Target, the Clp protease adapter protein ClpS: MSKKNDWLDFDQLAEDKVRDALKPPSMYKVMLMNDDYTPMEFVIDVLQKFFSYDVERATQLMLTVHYRGKAICGIFTAEVAETKVAMVNEYARENEHPLLCTLEKA

Starting binder, a nanobody: EVQLVESGGGLVQAGGSLRLSCAASGFSISNSFMGWYRQAPGKQRVVVASIFLGDVTYYPDSVKGRFTISRDNAKNTVYLQMNSLKPEDTAVYYCAKLERLGGDADHWGQGTQVTVSS

The two are predicted to dock like this:
Amino acid sequence: MSKKNDWLDFDQLAEDKVRDALKPPSMYKVMLMNDDYTPMEFVIDVLQKFFSYDVERATQLMLTVHYRGKAICGIFTAEVAETKVAMVNEYARENEHPLLCTLEKA
Amino acid sequence: EVQLVESGGGLVQAGGSLRLSCAASGFSISNSFMGWYRQAPGKQRVVVASIFLGDVTYYPDSVKGRFTISRDNAKNTVYLQMNSLKPEDTAVYYCAKLERLGGDADHWGQGTQVTVSS
Repeated sequence: MSKKNDWLDFDQLAEDKVRDALKPPSMYKVMLMNDDYTPMEFVIDVLQKFFSYDVERATQLMLTVHYRGKAICGIFTAEVAETKVAMVNEYARENEHPLLCTLEKA
Repeated sequence: EVQLVESGGGLVQAGGSLRLSCAASGFSISNSFMGWYRQAPGKQRVVVASIFLGDVTYYPDSVKGRFTISRDNAKNTVYLQMNSLKPEDTAVYYCAKLERLGGDADHWGQGTQVTVSS
């Protein structure tokens, strides 16, 4: 930091950090989207592997994707949601499935 | 070859009950997604029940509490118990096997007519 770091608006930076700490973090829905090619069993595997659902809950969420077009798999902070989306999509492509995981601000 | 054969349809008075059967061959129902669908005249085919491994089931609100899907793995047969039937339940009922996340079911039976008179 330069001498008199505050000419870089240090007081404003400190105030911004305090304001950020006082507001709730932005939360994001992590979602799976329907497609006509991904096997149902693969979706259950994804839900168990990356979202820690047991088979019953994973199956219900998969059926929600099938019948409703999409399902919310969880709600996370931005960094966690982005990581979940990236990992699921990478896993799907490694297994040659078009399954799409996306996020949406809650 | 996957085959699905529905039976048990017919004419029934409102308030009555029917049990539909779907005899499956060419695969095991025990590790398959199975469903019952219906199609009323001039309408799209819609789900009324689904079942998967264990007893995980799905029902739309229109039949929840009145319809019950079940299976007998030893007979490789899926059932639909329909209670408190209403005239609006009149339709052709189809058994289906599902494999892919979306789209139509992968295999369909020929259907069985259910007619509910008032």

The site spanned the target's N34–P39 loop and helical residues within M40–I44 and E56–Y67. The binder's CDR3 ran along that loop, placing L101 among target N34, T38, V43, M62 and V65, while CDR1 and CDR2 faced the helices. Numbering is sequential along each chain and follows no antibody scheme.

All structures and outcomes here are computed predictions, plausible but untested by experiment. Each candidate was made from the running best, initially the starting binder, and its mutations were carried forward only where stated.

## Candidate 1: G54A/R100P

Against the running best, G54A/R100P lost heavily on predicted affinity. Binder G54 had made no stable contact, and R100 had rested on target Y37. The variant could not be placed reliably, leaving no new contacts to read. Proline may have distorted CDR3, but its effect was not isolated.

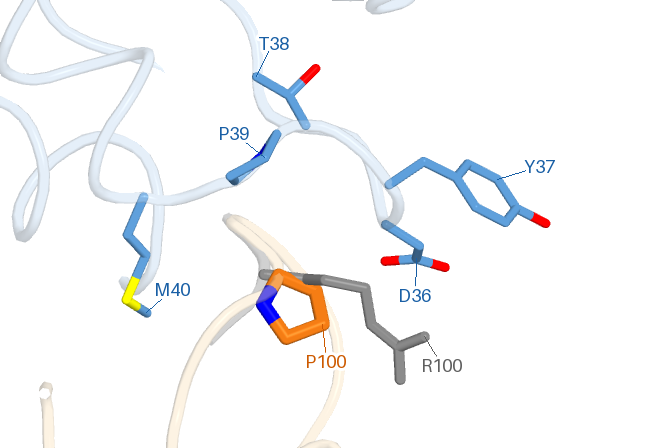
R100P near target Y37 and P39, with the old side chain gray, the new one orange and target residues blue. Each close-up shows one of several predicted models, with close polar atoms joined by dashes; some don't hold up in repeat predictions, and the text doesn't count them.

## Candidate 2: F52Q/L101Y/G102W

With F52Q/L101Y/G102W, the nanobody was predicted to bind far more loosely. Binder F52 had touched target T59, L101 had filled its pocket, and the G102 backbone had hydrogen-bonded to target N34 and D35. No convincing binding mode emerged. Adjacent large rings may have crowded the pocket, though F52Q could also have contributed.

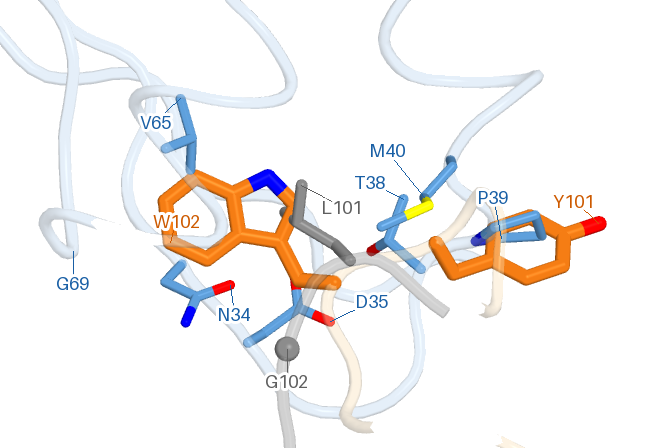
L101Y and G102W laid onto the earlier pose, near target N34, D35, T38 and V65.

## Candidate 3: R100G/G102R

For modelled binding, R100G/G102R was about neutral. Binder position 100 exchanged packing on target Y37 for a backbone hydrogen bond with M40, while the new arginine reached target D36 and the D35 backbone. The binder shifted, and its F33 left target I44 and M62. Gains and losses may have cancelled, and the running best stood.

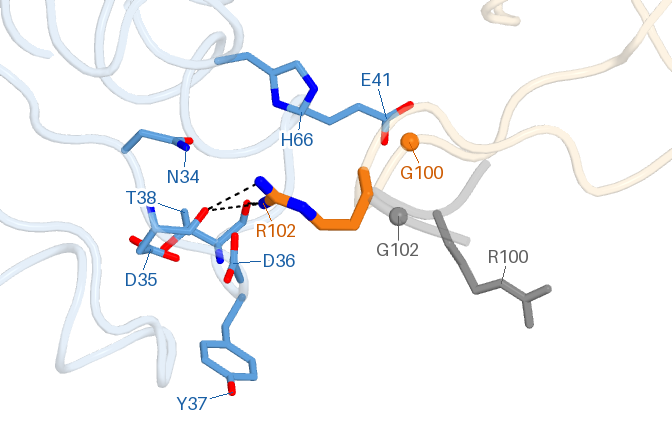
R100G and G102R near target D35, D36 and Y37, with the old binder laid onto the new pose.

## Candidate 4: L98I/L101Y

Under L98I/L101Y, the predicted interface became much weaker. Binder I98 kept target M40 but lost H66. Binder Y101 retained leucine's contacts, reached target M33 and L99, and hydrogen-bonded to the M33 backbone. The ring may have been too large for the pocket despite these additions, although the mutations were not separated.

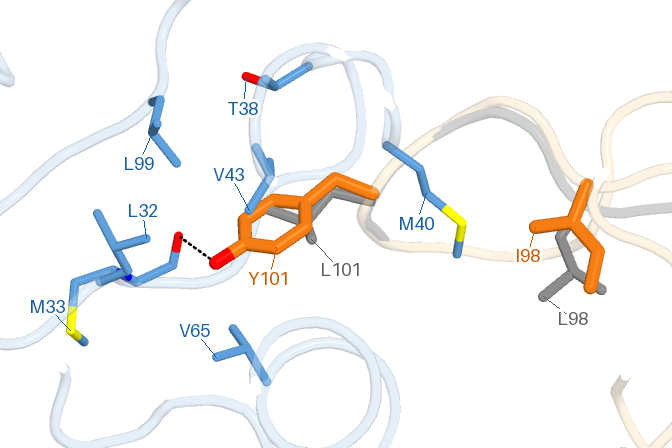
L98I and L101Y among target M33, M40, V43, V65 and L99.

## Candidate 5: F33L/T57S/G103Y

F33L/T57S/G103Y lost to the running best on computed affinity. Binder L33 kept target M40 and gained L63, but gave up E41, I44 and M62. Binder Y103 lay against target D36, its backbone hydrogen bond moving from D36 to H66, and binder position 57 still had no lasting contact. Reduced packing at position 33 was one possible cause.

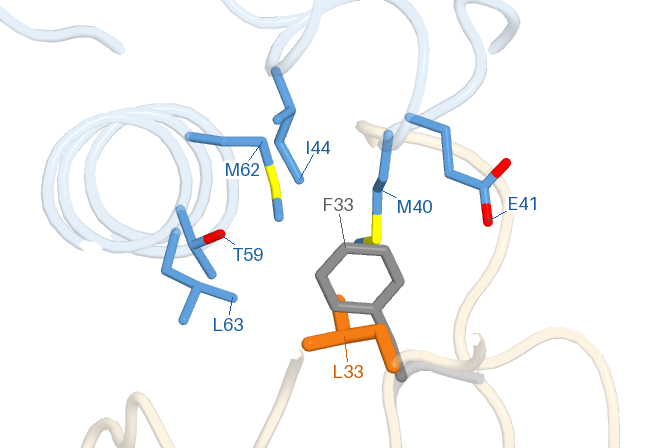
F33L beside target M40, I44, M62 and L63.

## Candidate 6: L101N

With L101N, the binder was expected to hold the target more loosely. The asparagine left the pocket for target P39 and the M40 backbone, and the shifted binder formed a salt bridge from R100 to target E41. A polar amide apparently could not replace leucine against target V43, M62 and V65.

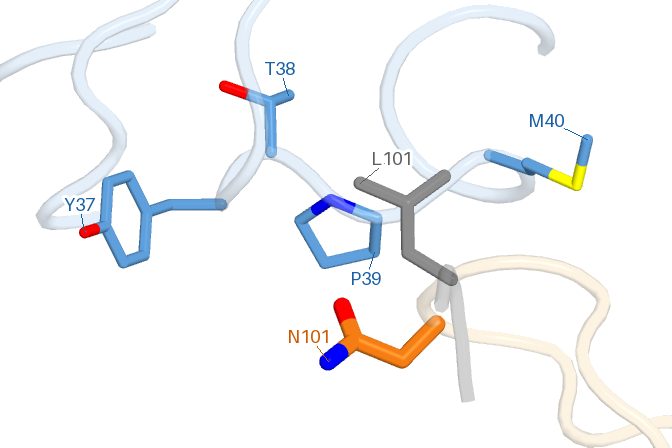
L101N near target P39 and M40, with the old binder laid onto the new pose.

## Candidate 7: F33Y/Y58F/R100I

As far as predicted binding went, F33Y/Y58F/R100I was detrimental. Binder Y33 kept target M40 and M62 but lost E41 and I44. Binder F58 still met target Y67, and I100 spread across target D36, Y37 and T38. A hydroxyl may have suited the greasy patch around binder position 33 poorly, but no mutation was isolated.

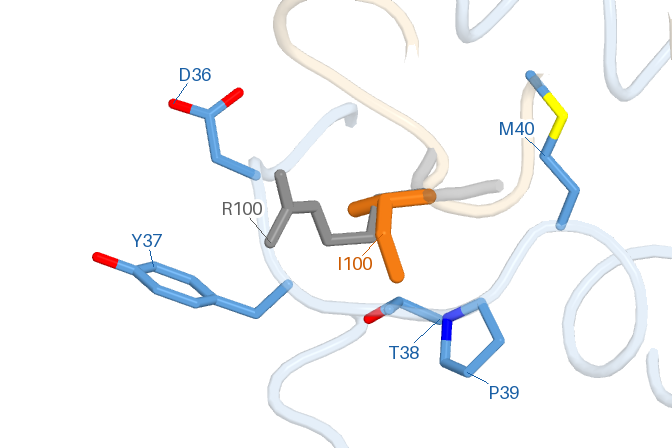
R100I alongside target D36, Y37 and T38.

## Candidate 8: L101F

Under L101F, the modelled interface weakened. The ring preserved leucine's packing and backbone hydrogen bonds and added packing on target H66 and L99, so lost contacts did not explain the result. Taken with the tyrosine and asparagine variants, it suggested a pocket suited to a medium-sized, branched hydrophobic side chain.

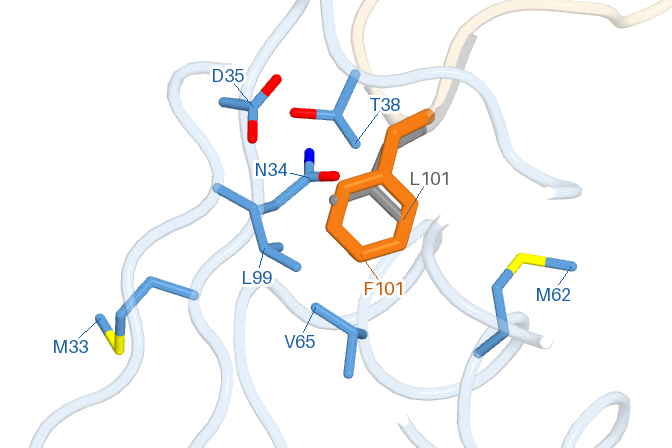
L101F among target N34, T38, M62, V65 and L99.

## Candidate 9: S50V/V56H/E99V

Against the running best, S50V/V56H/E99V fell far behind on predicted affinity. Binder S50 had hydrogen-bonded to target Y67, V56 had touched target E56 and T59, and E99 had paired backbones with target M40. The variant's placement was too uncertain to interpret. Losing the serine hydroxyl and enlarging position 56 were both plausible costs.

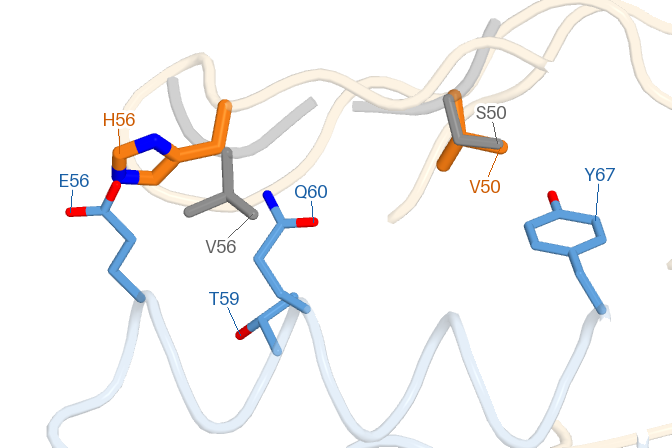
S50V and V56H near target E56, T59, Q60 and Y67.

## Candidate 10: I29V/R100K

With I29V/R100K, the nanobody was predicted to bind more tightly, and it became the running best. Binder K100 rested on target Y37 as arginine had, and position 29 stayed off the interface. The backbone of binder L53 gained a hydrogen bond to target T59, but the contacts did not reveal which mutation helped.

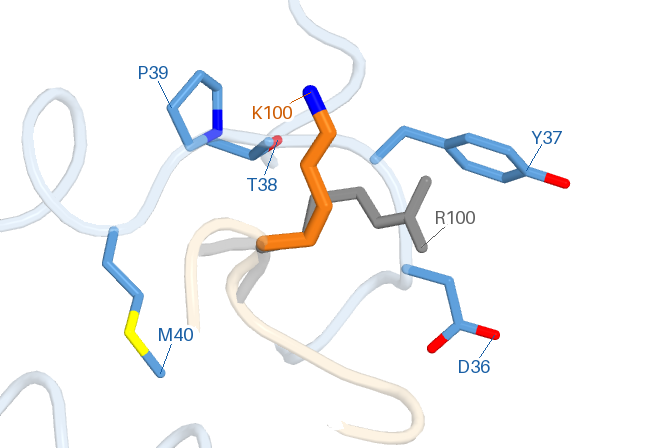
R100K beside target D36, Y37 and T38.

## Candidate 11: G54A

For computed binding, G54A was strongly beneficial, and it was carried forward. Glycine had only grazed target V55 and E56, whereas alanine settled against E56. Binder L53 gained target V55 while losing its hydrogen bond to T59, and binder V56 gained target L63. The methyl group probably seated CDR2 better against the helix and may have stiffened the turn. This also pointed to R100P as the likelier liability in candidate 1.

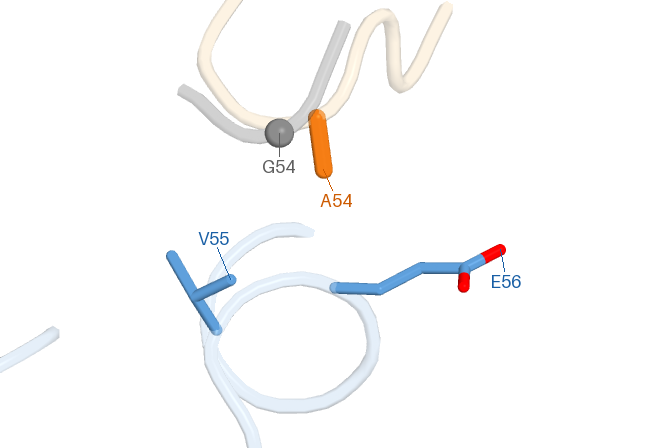
G54A next to target V55 and E56.

## Candidate 12: F33T

Under F33T, the predicted interface became far weaker. In the running best, binder F33 had touched target M40, L63, H66 and Y67; threonine reached only M40. The recently gained CDR2 packing also disappeared, suggesting that the large nonpolar ring supported the neighbouring loop as well.

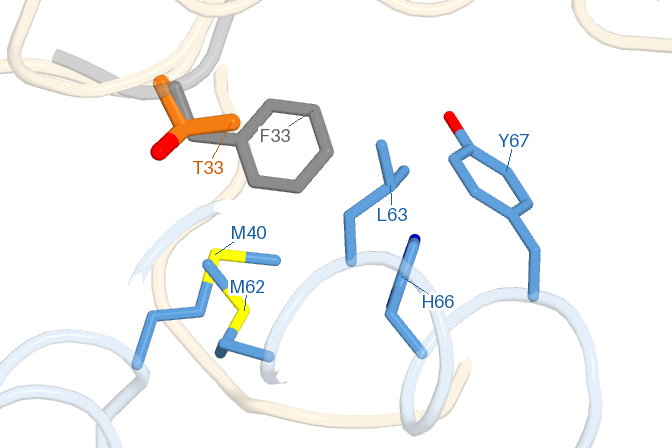
F33T near target M40, L63, H66 and Y67.

## Candidate 13: N31R/F33Q/G102Q

N31R/F33Q/G102Q lost to the running best by a wide margin on modelled affinity. Binder position 31 still only brushed target E41, and Q33 retained just target M40. Binder Q102 added packing on target N34 and D36, but its neighbour G103 lost the hydrogen bond to D36. Removing the ring plausibly hurt, as with F33T, though the other mutations may have contributed.

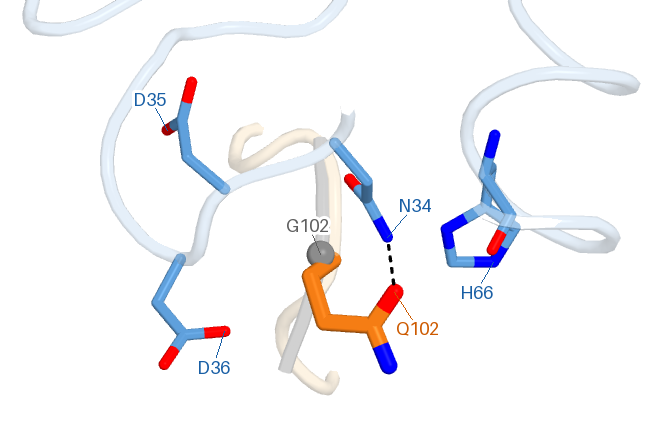
G102Q beside target N34, D35 and D36.

## Candidate 14: V56N

With V56N, predicted binding was much looser. Valine had lain across target E56, T59, Q60 and L63, while asparagine touched only T59. This helix face seemed to favor a compact nonpolar group over an amide that is costly to pull out of water.

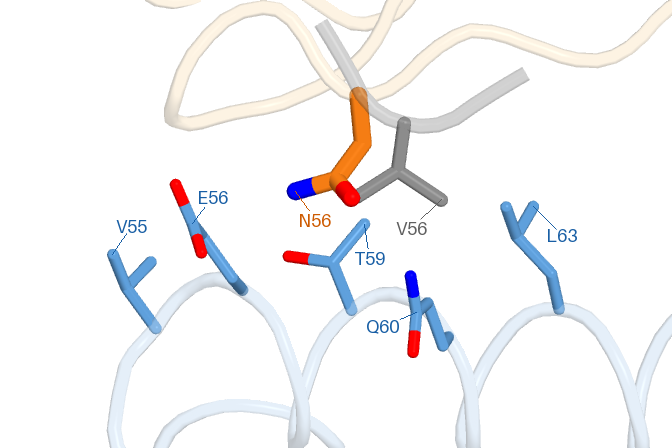
V56N near target E56, T59, Q60 and L63.

## Candidate 15: S28T/F52G/L98W

As far as predicted binding went, S28T/F52G/L98W was beneficial, and all three mutations entered the running best. Binder W98 kept target M40 and added packing and a hydrogen bond with H66, as an indole's broad face and NH allow. Binder G52 gave up phenylalanine's packing on target M40, T59 and M62, and position 28 remained without a stable contact. Tryptophan may have outweighed that loss, or glycine may have made room; neither was tested alone.

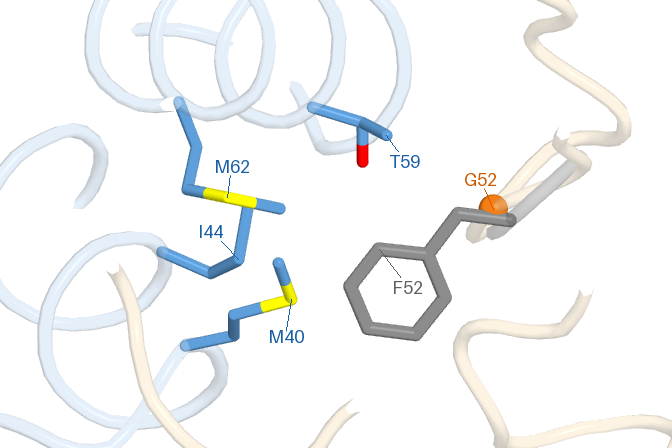
F52G near target M40, I44, T59 and M62.

## Candidate 16: G52Y/A54G

Under G52Y/A54G, the computed interface weakened sharply. Binder Y52 restored ring contacts with target M40, T59 and M62, but G54 scarcely reached target E56, and binder F33 moved from target M62 toward L63, H66 and Y67. Given candidate 11, losing the methyl probably mattered, though tyrosine may also have crowded its neighbours.

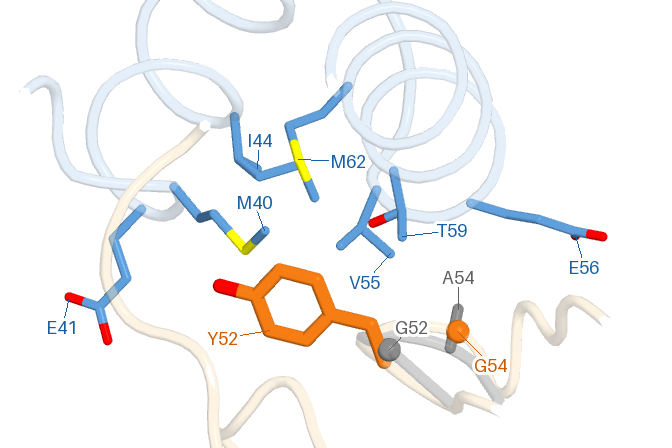
G52Y and A54G near target M40, E56, T59 and M62.

## Candidate 17: A54T

Against the running best, A54T lost badly on predicted affinity. Threonine touched target V55 as well as E56, but binder L53 came away from target I44 and T59, which binder F33 picked up. The branched, polar side chain may have unseated CDR2, leaving alanine a better fit than either glycine or threonine.

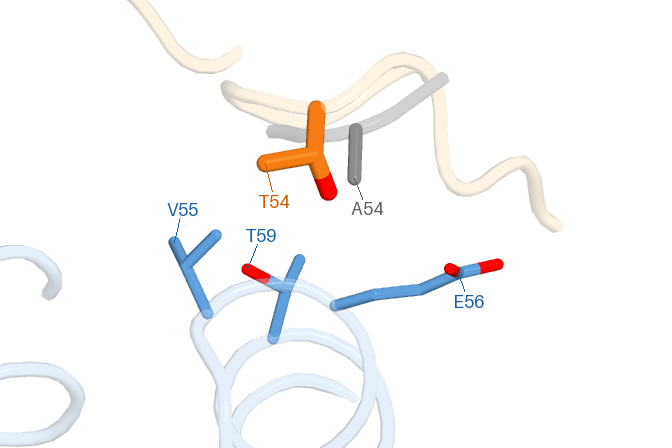
A54T beside target V55, E56 and T59.

## Overall best and target preferences

Candidate 15 was the overall best, carrying S28T/I29V/F52G/G54A/L98W/R100K. It was predicted to bind far better than the starting nanobody, with a confidently modelled interface.

Final binder: EVQLVESGGGLVQAGGSLRLSCAASGFTVSNSFMGWYRQAPGKQRVVVASIGLADVTYYPDSVKGRFTISRDNAKNTVYLQMNSLKPEDTAVYYCAKWEKLGGDADHWGQGTQVTVSS

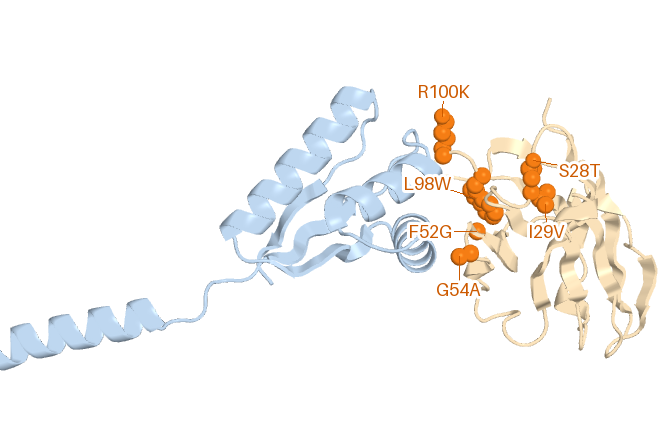
The whole final complex, with the target pale blue, the binder pale orange and side chains that differ from the start as orange spheres.

In CDR3, the predictions favored leucine at 101, seated against target V43, M62 and V65, with backbone hydrogen bonds from binder positions 99 and 101–103 securing the loop. They also favored binder F33 on target M40 and M62, and compact nonpolar A54 and V56 along the helix bearing target E56. Binder S50 and Y58 held target Y67, though neither was varied alone. Binder W98 on target H66, K100 on target Y37, and G52 were each supported only in combination with other mutations.

The predictions argued against aromatic or polar replacements at binder position 101, smaller or more polar residues at 33, glycine or threonine at 54, asparagine at 56 and probably proline at 100. They favored side chains that fitted their patch of ClpS over those that merely touched more of it.